# Antibody Fv variants against an EfeO-type cupredoxin-like domain

The target is an EfeO-type cupredoxin-like domain-containing protein from a Kofleriaceae bacterium.

Target sequence: MRCELLAIAVALALVGCEKKADKPAAPPPPAAPTVAADGTRSIPINVNDEGFDPAKITARPGEKLELVFTRRTKSACGAQVKVADGPVKELAIGEPVTIAITAPPSGQIAFACGMDMMTGVVVVN

Starting Fv, with heavy chain (HC) and light chain (LC) each numbered sequentially: VH: EVQLVESGGGLVKPGGSLRLSCAASGYTFTSYEIHWVRQAPGKGLEWIGYIYPSSGSTHYNEKFKTRFTISVDKAKNSAYLQMNSLRAEDTAVYYCTRGELYTRNLGYWGQGTLVTVSS VL: DIQMTQSPSSLSASVGDRVTITCRASEDIEKLLAWYQQKPGKVPKLLIYDASNLETGVPSRFSGTGSGTDYTLTISSLQPEDVATYFCQQLLGFRTTFGQGTKLEIK

Predicted structure:
């Protein structure tokens, strides 16, 4: 809620706070990736209204990754995530969920929301 | 040797249903994707969808998702394509193929089974 | 979904010619592309996966290259047995798309 104060000349020192119409909030950027002591790379991924951010991740063959999904969208698709053909994981808004993967020798590991309307990929280079 | 054998094709009237079977042998059935691909006479290849037998996870070409269902019977090393509400444009040779996990290239193909949809 | 456009739709070439067939994807597919050969009356056969990797048993005259949206299949010296229709297939994500095919004939 924003308060906007108008310069009021006189009798009334206070003008009541006027609620501004809600603006669409820009989604927060994803947190920076981190690397654990064993070399595992932790990749934060936002689940936004418009899709995964990031939606494309590059990995080396055999690389260990943790995909850390944080739901930012209220949409029903964002309530779940599936990595490759693995089990569906439930996502609560703002609560990170970690899915560990090992990059295959070649190809990709795809991920999607619960309705396959948003997709992302880990591509092996 | 990896083998995939389709069966269950035939003549069916518009609006009808048909279930195709794909019998797999020569490999660990649950470790590879099974894809269905069709080819109308004189036309190109059209991907229908796949199933990963280990988890039962499926993905479809949106064109077919409401009418076609892919399933497996792991005990029989078999995959199935259930086709409902068939139309004349569904006339095609239907292939099952084995996809490599992660790269999904289709290295092994059955001989195909012909489905003809005609009144 | 990702659209794949092959060109040319058909071509004729002489034995010994270098033949080039192209595929264009509607978006970057990260080299996740396969090429297939279908000889008349036969089932499709995988030639190349991951844009450039030759499948076991495929003659070395076949090669693939490309990145981003643009991919090419090359036959360095056309042989009579290469008469076929050639298909590309994009494999990015869960859903895949074939190109419409290129019919190759010997003139």
């Amino acid at each position: 809620m924003r308060c906007e104060l108008l310069a009021i000349a006189v009798a009334l020192a206070l003008v009541g706070c006027e609620k501004k119409a809600d603006k669409p909030a820009a989604p927060p950027p994803p947190a920076a990736p981190t690397v654990a002591a064993d070399g595992t790379r932790s990749i934060p991924i936002n689940v936004n209204d418009e899709g995964f951010d990031p939606a494309k991740i590059t990995a080396r063959p055999g690389e260990k990754l943790e995909l850390v999904f944080t739901r930012r969208t209220k949409s029903a698709c964002g309530a779940q995530v599936k990595v490759a053909d693995g089990p569906v994981k439930e996502l609560a808004i703002g609560e990170p969920v970690t899915i560990a993967i090992t990059a295959p020798p070649s190809g990709q590991i795809a991920f999607a929301c619960g309705m396959d309307m948003m997709t992302g990929v880990v591509v092996v280079n | 040797e990896v083998q995939l054998v389709e069966s269950g094709g035939g003549l069916v009237k518009p609006g009808g249903s048909l279930r195709l079977s794909c019998a797999a042998s020569g490999y660990t059935f649950t470790s590879y994707e099974i894809h269905w691909v069709r080819q109308a006479p004189g036309k190109g290849l059209e991907w229908i969808g796949y199933i990963y037998p280990s988890s039962g996870s499926t993905h479809y070409n949106e064109k077919f998702k409401t009418r076609f269902t892919i399933s497996v019977d792991k005990a029989k090393n078999s995959a199935y394509l259930q086709m409902n509400s068939l139309r004349a444009e569904d006339t095609a040779v239907y292939y099952c193929t084995r996809g490599e996990l992660y790269t999904r290239n289709l290295g092994y193909w059955g001989q195909g089974t012909l489905v003809t949809v005609s009144s | 979904d990702i659209q794949m456009t092959q060109s040319p739709s058909s071509l004729s070439a002489s034995v010994g010619d270098r033949v080039t067939i192209t595929c264009r994807a509607s978006e970057d597919i990260e080299k996740l592309l396969a090429w297939y050969q279908q000889k008349p009356g036969k089932v499709p056969k995988l030639l190349i996966y991951d844009a450039s990797n030759l499948e076991t048993g495929v003659p070395s005259r076949f090669s693939g290259t490309g990145s981003g949206t643009d991919y090419t299949l090359t036959i360095s010296s056309l042989q009579p047995e290469d008469v076929a229709t050639y298909f590309c297939q994009q494999l990015l994500g869960f859903r895949t798309t074939f190109g419409q095919g290129t019919k190759l004939e010997i003139k």

All structures and outcomes here come from computational prediction and may differ from real binding.

## Trial 1: HC Y102K

HC Tyr102, in CDR-H3, rests against target Pro104 and Ile109 and forms a main-chain hydrogen bond with target Gln108. With Y102K in place, the binder is predicted to fall far below the incumbent, the best design so far, which is here the starting Fv.

The variant cannot be placed reliably on the target. Lysine probably suits this nonpolar patch poorly, offering a flexible, charged chain in place of a flat ring.

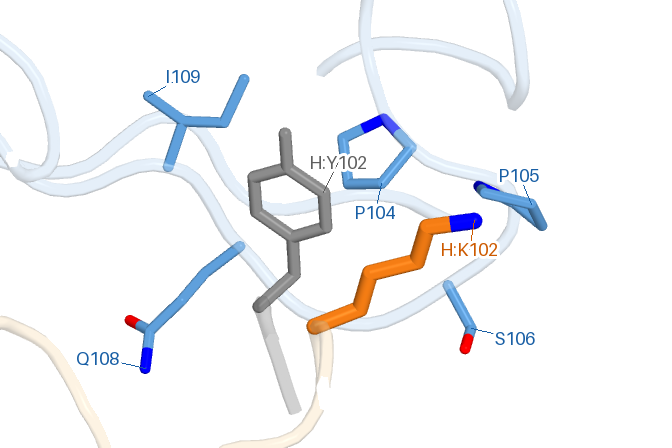
HC Y102K near target Pro104, Gln108 and Ile109, with the old side chain gray, the new one orange and target residues blue. Here and below, any dashes link polar atoms that lie close in one sampled model; only those that persist from model to model count as bonds in the text.

## Trial 2: LC F94K

LC Phe94, in CDR-L3, lies against target Ala84, Ala110, Phe111 and Ala112. The F94K variant performs worse than the incumbent in the prediction.

The binder adopts a different pose, in which LC Lys94 forms a salt bridge with target Glu50. The alanine-rich patch offers little to a charge, which may explain the move.

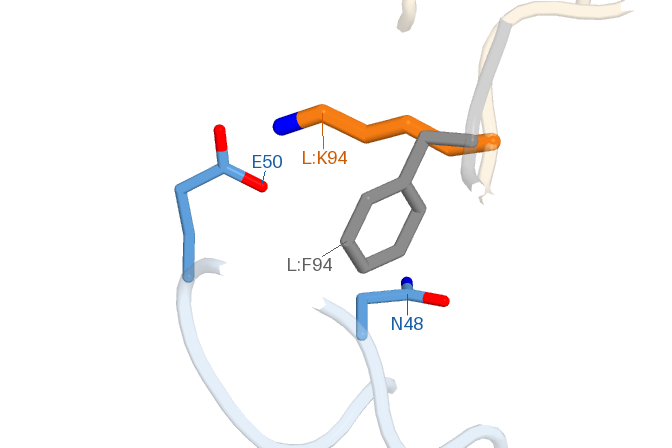
LC F94K with target Asn48 and Glu50, the old binder laid onto the new pose.

## Trial 3: LC F94M

Methionine replaces the LC Phe94 ring that covers target Ala84 and Ala110 through Ala112. The prediction flags F94M for a large affinity loss.

No dependable binding mode emerges. Methionine is hydrophobic but flexible, so nonpolar character alone seems insufficient here.

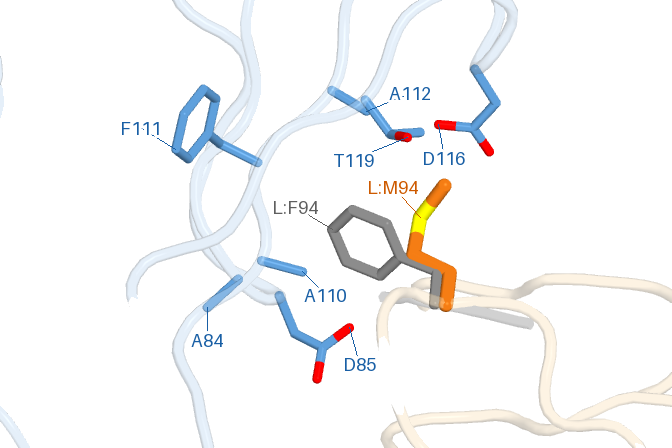
LC F94M laid onto the earlier design's pose, near target Ala84, Ala110, Phe111 and Ala112.

## Trial 4: HC Y102F

This swap removes the hydroxyl from HC Tyr102, whose contacts are target Pro104, Gln108 and Ile109. With Y102F in place, the binder is expected to match the incumbent, and the swap is not kept.

HC Phe102 preserves both the packing and the main-chain hydrogen bond. The ring therefore appears to matter and the hydroxyl to be dispensable.

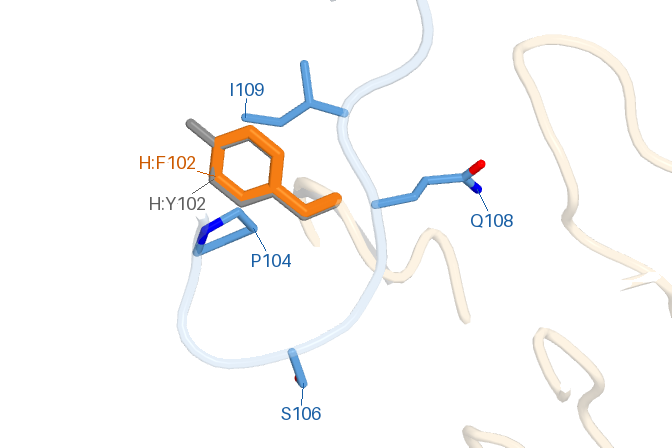
HC Y102F with target Pro104, Ser106, Gln108 and Ile109.

## Trial 5: LC L32G

LC Leu32, in CDR-L1, sits against target Gly107 and Gln108. The L32G variant is computed to perform far worse than the incumbent.

Its placement is uncertain. Target Gly107 has no side chain, so the binder presumably must supply the bulk at this contact, and a second glycine leaves a gap.

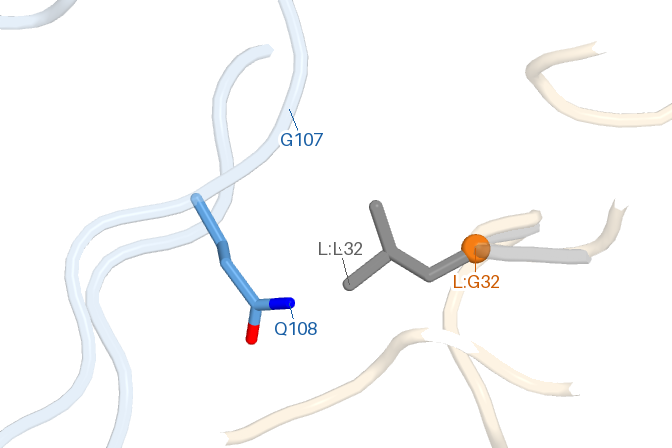
LC L32G laid onto the earlier design's pose, beside target Gly107 and Gln108.

## Trial 6: LC F94I

Isoleucine takes the place of LC Phe94 over target Phe111 and the neighboring alanines. F94I is flagged for a predicted affinity loss.

The pose changes, bringing LC Ile94 against target Asn48 and Glu50. A shorter, beta-branched side chain probably cannot cover the original patch as the ring does.

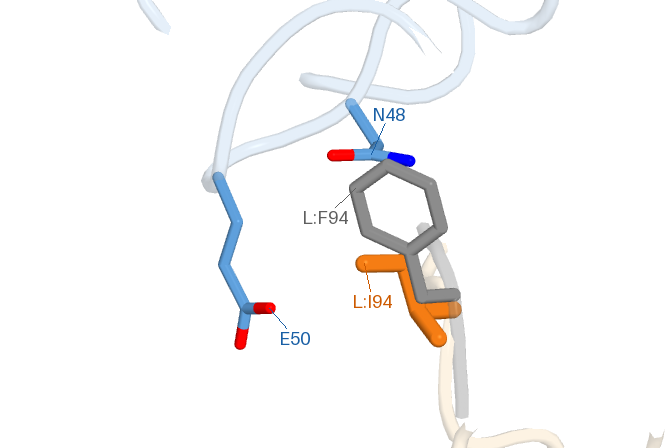
LC F94I with target Asn48 and Glu50, the old binder laid onto the new pose.

## Trial 7: HC R104G

HC Arg104, in CDR-H3, only grazes target Gln108. With R104G in place, the modelled binder is about level with the incumbent, which stays.

HC Gly104 lightly brushes target Arg72 in a different pose. Because the binding mode changes, the tie does not show that arginine is dispensable in the original one.

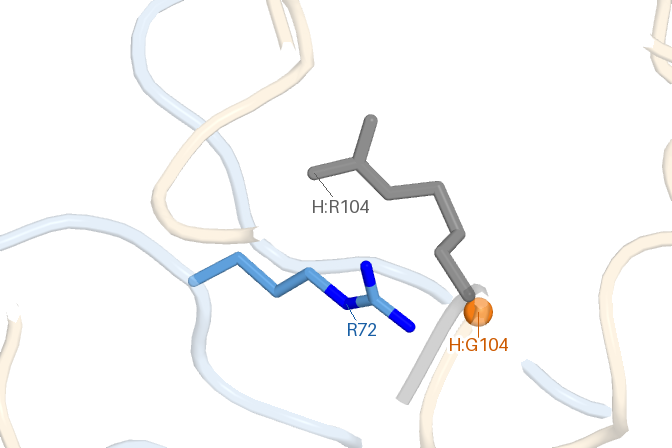
HC R104G with target Arg72, the old binder laid onto the new pose.

## Trial 8: LC E55D

LC Glu55, in CDR-L2, has no persistent contact with the target. The E55D variant is predicted to perform on par with the incumbent and is not adopted.

LC Asp55 also stays clear of the target. Shortening a side chain away from the interface while keeping its charge plausibly changes little.

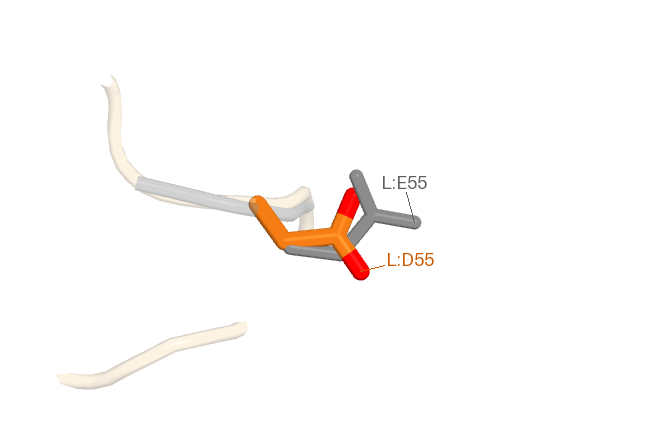
LC E55D, with no target residue close enough to be drawn.

## Trial 9: LC L92S

LC Leu92, in CDR-L3, leans on Val121 in a target strand. The computation flags L92S for a large affinity loss.

The variant finds no well-defined position on the target. Small, polar serine probably cannot replace the hydrophobic contact between leucine and valine.

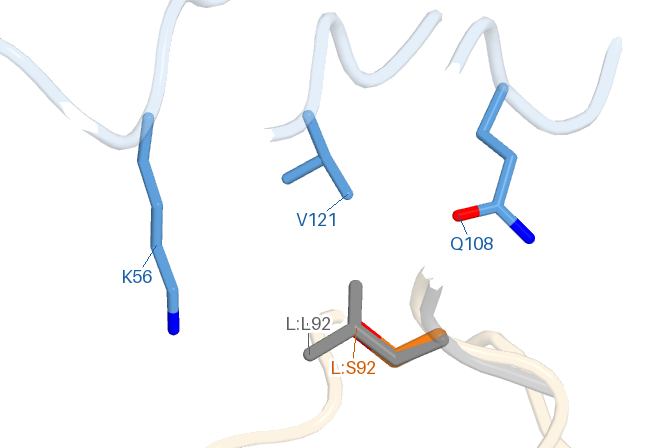
LC L92S with target Lys56, Gln108 and Val121.

## Trial 10: LC L32E

Glutamate replaces LC Leu32 at its contact with target Gly107 and Gln108. With E in this position, the binder is expected to underperform the incumbent by a wide margin.

The modelled complex is again unreliable. Glutamate has the bulk that glycine lacks but may bury an unpaired charge, so the two swaps together suggest a need for nonpolar bulk.

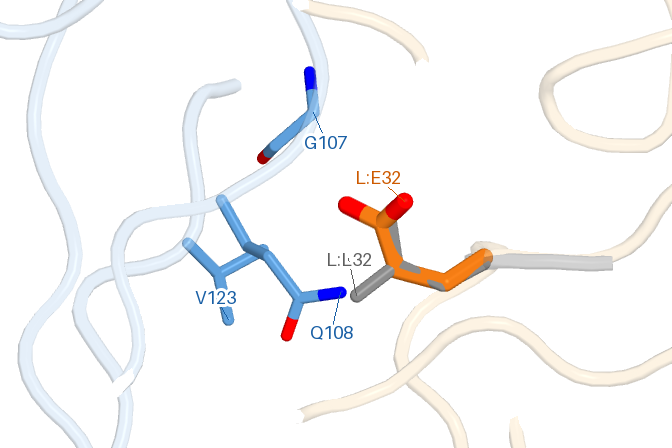
LC L32E laid onto the earlier design's pose, near target Gly107, Gln108 and Val123.

## Trial 11: LC F94L

Leucine stands in for LC Phe94 against target Ala84, Ala110, Phe111 and Ala112. The F94L variant performs far worse than the incumbent in the model.

No trustworthy pose results. Lysine, methionine, isoleucine and leucine all lack a broad, flat face, which is probably what this patch favors. The contacts do not explain why lysine and isoleucine cost less.

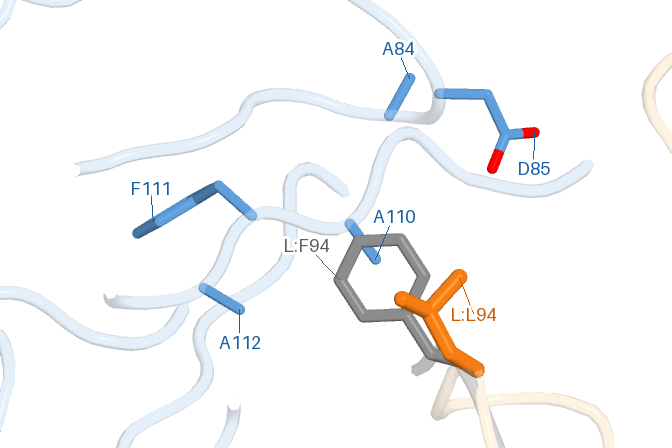
LC F94L laid onto the earlier design's pose, near target Ala84, Ala110, Phe111 and Ala112.

## Trial 12: LC D28G

LC Asp28, in CDR-L1, makes a backbone hydrogen bond to target Lys56. D28G registers as neutral for predicted affinity and is not carried forward.

LC Gly28 has no lasting target contact. The lost bond seems peripheral, perhaps because the incumbent also holds target Lys56 through a salt bridge from LC Glu30.

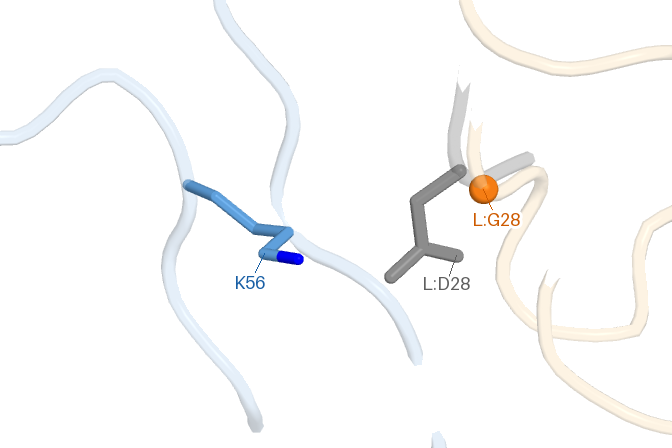
LC D28G with target Lys56.

## Trial 13: LC G93S

LC Gly93, in CDR-L3, hydrogen-bonds through its backbone to target Gln108. With G93S in place, the binder is predicted to underperform the incumbent.

The pose differs, and LC Ser93 makes no consistent target contact. Glycine may permit a backbone conformation or a close approach that a side chain hinders.

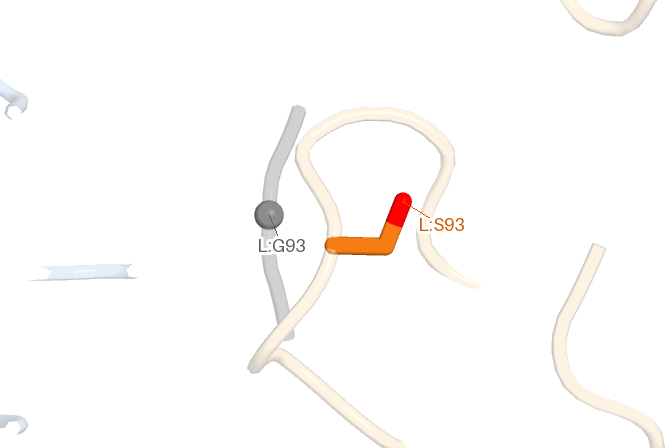
LC G93S, the old binder laid onto the new pose, with no target residue close enough to be drawn.

## Trial 14: HC L101I

HC Leu101, in CDR-H3, makes only a glancing contact with target Asp85. The L101I variant is computed to perform better than the incumbent and replaces it.

HC Ile101 has no stable target contact, so the contacts do not explain the gain. Beta-branching might steady the loop next to HC Tyr102, but this is conjecture.

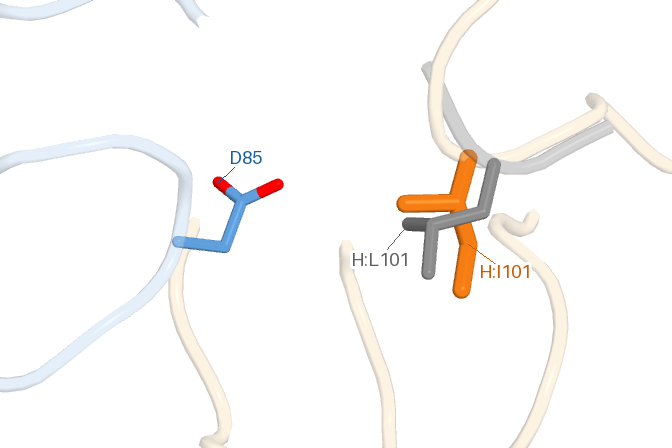
HC L101I with target Asp85.

## Trial 15: HC Y102S

On the L101I background, serine replaces HC Tyr102, which lies against target Pro104 and Ile109 and bonds to the main chain of target Gln108. Y102S is flagged for a predicted affinity loss, and tyrosine stays.

HC Ser102 keeps the Pro104 contact and the Gln108 bond, adds a hydrogen bond to the target Ser106 backbone, and loses Ile109. The new bond apparently cannot make up for the ring's packing, consistent with the lysine and phenylalanine trials.

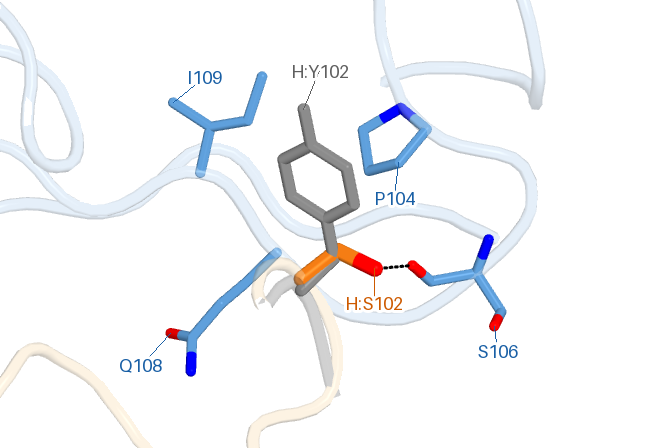
HC Y102S with target Pro104, Ser106, Gln108 and Ile109.

## Trial 16: LC L91S

LC Leu91, in CDR-L3, engages target Gln108 through a backbone hydrogen bond. With L91S added to HC L101I, the binder is predicted to outbind the incumbent and takes its place.

LC Ser91 keeps the same bond, so its contacts do not account for the gain. A smaller side chain may let the surrounding loops settle more closely.

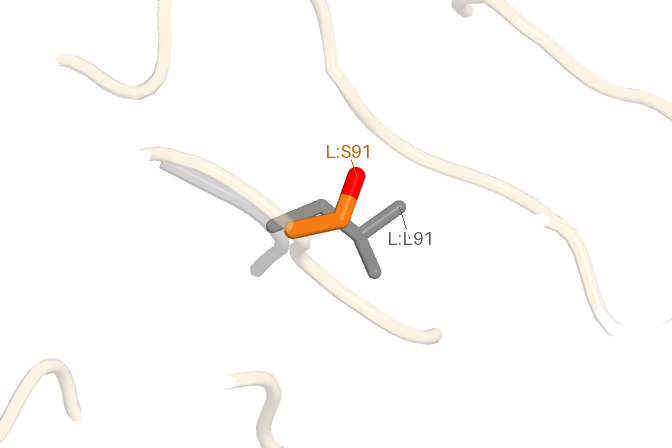
LC L91S, with no target residue close enough to be drawn.

## Final design: HC L101I/LC L91S

The best design carries both retained swaps. It is predicted to be far better than the starting Fv, and its interface is modelled with confidence.

Final sequence: VH: EVQLVESGGGLVKPGGSLRLSCAASGYTFTSYEIHWVRQAPGKGLEWIGYIYPSSGSTHYNEKFKTRFTISVDKAKNSAYLQMNSLRAEDTAVYYCTRGEIYTRNLGYWGQGTLVTVSS VL: DIQMTQSPSSLSASVGDRVTITCRASEDIEKLLAWYQQKPGKVPKLLIYDASNLETGVPSRFSGTGSGTDYTLTISSLQPEDVATYFCQQSLGFRTTFGQGTKLEIK

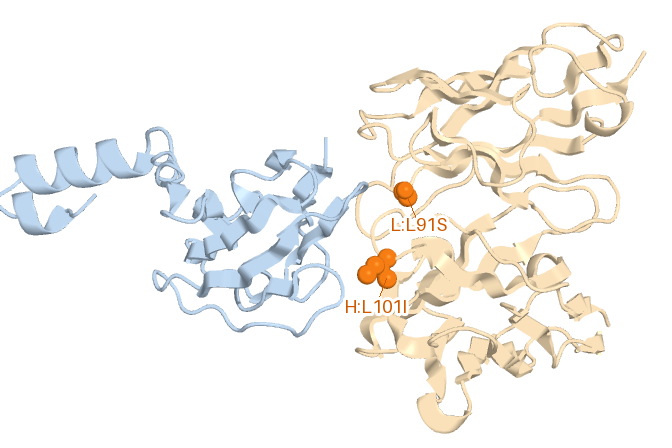
The whole final complex, with the target pale blue, the binder pale orange and the side chains that differ from the start as orange spheres.

## What the predictions favor

The predictions favor nonpolar side chains around the target strand running from Gln108 to Ala112. LC 94 needs phenylalanine, among the residues tried, over target Ala84 and Ala110 through Ala112. HC 102 needs an aromatic ring, tyrosine or phenylalanine, against target Pro104 and Ile109. Leucine suits LC 32, against target Gly107 and Gln108, and LC 92, against target Val121.

Target Gln108 is held by backbone hydrogen bonds from HC Tyr102, LC Ser91 and LC Gly93, and the last is best left as glycine. Both predicted gains, isoleucine at HC 101 and serine at LC 91, lie beside key residues and add no target contact of their own.

Polar contacts complete the final model, although no trial tests them. HC Tyr50, Ser55, Ser57 and His59 hydrogen-bond to target Asp85, with the last two also reaching target Lys82. LC Glu30 pairs with target Lys56, and LC Asp50 bonds to target Ser106. HC Glu33 remains near target Asp85, a possible source of repulsion.

The changes to avoid are charges at LC 32, LC 94 or HC 102, small residues at LC 32, LC 92 or HC 102, and aliphatic substitutes for the LC Phe94 ring.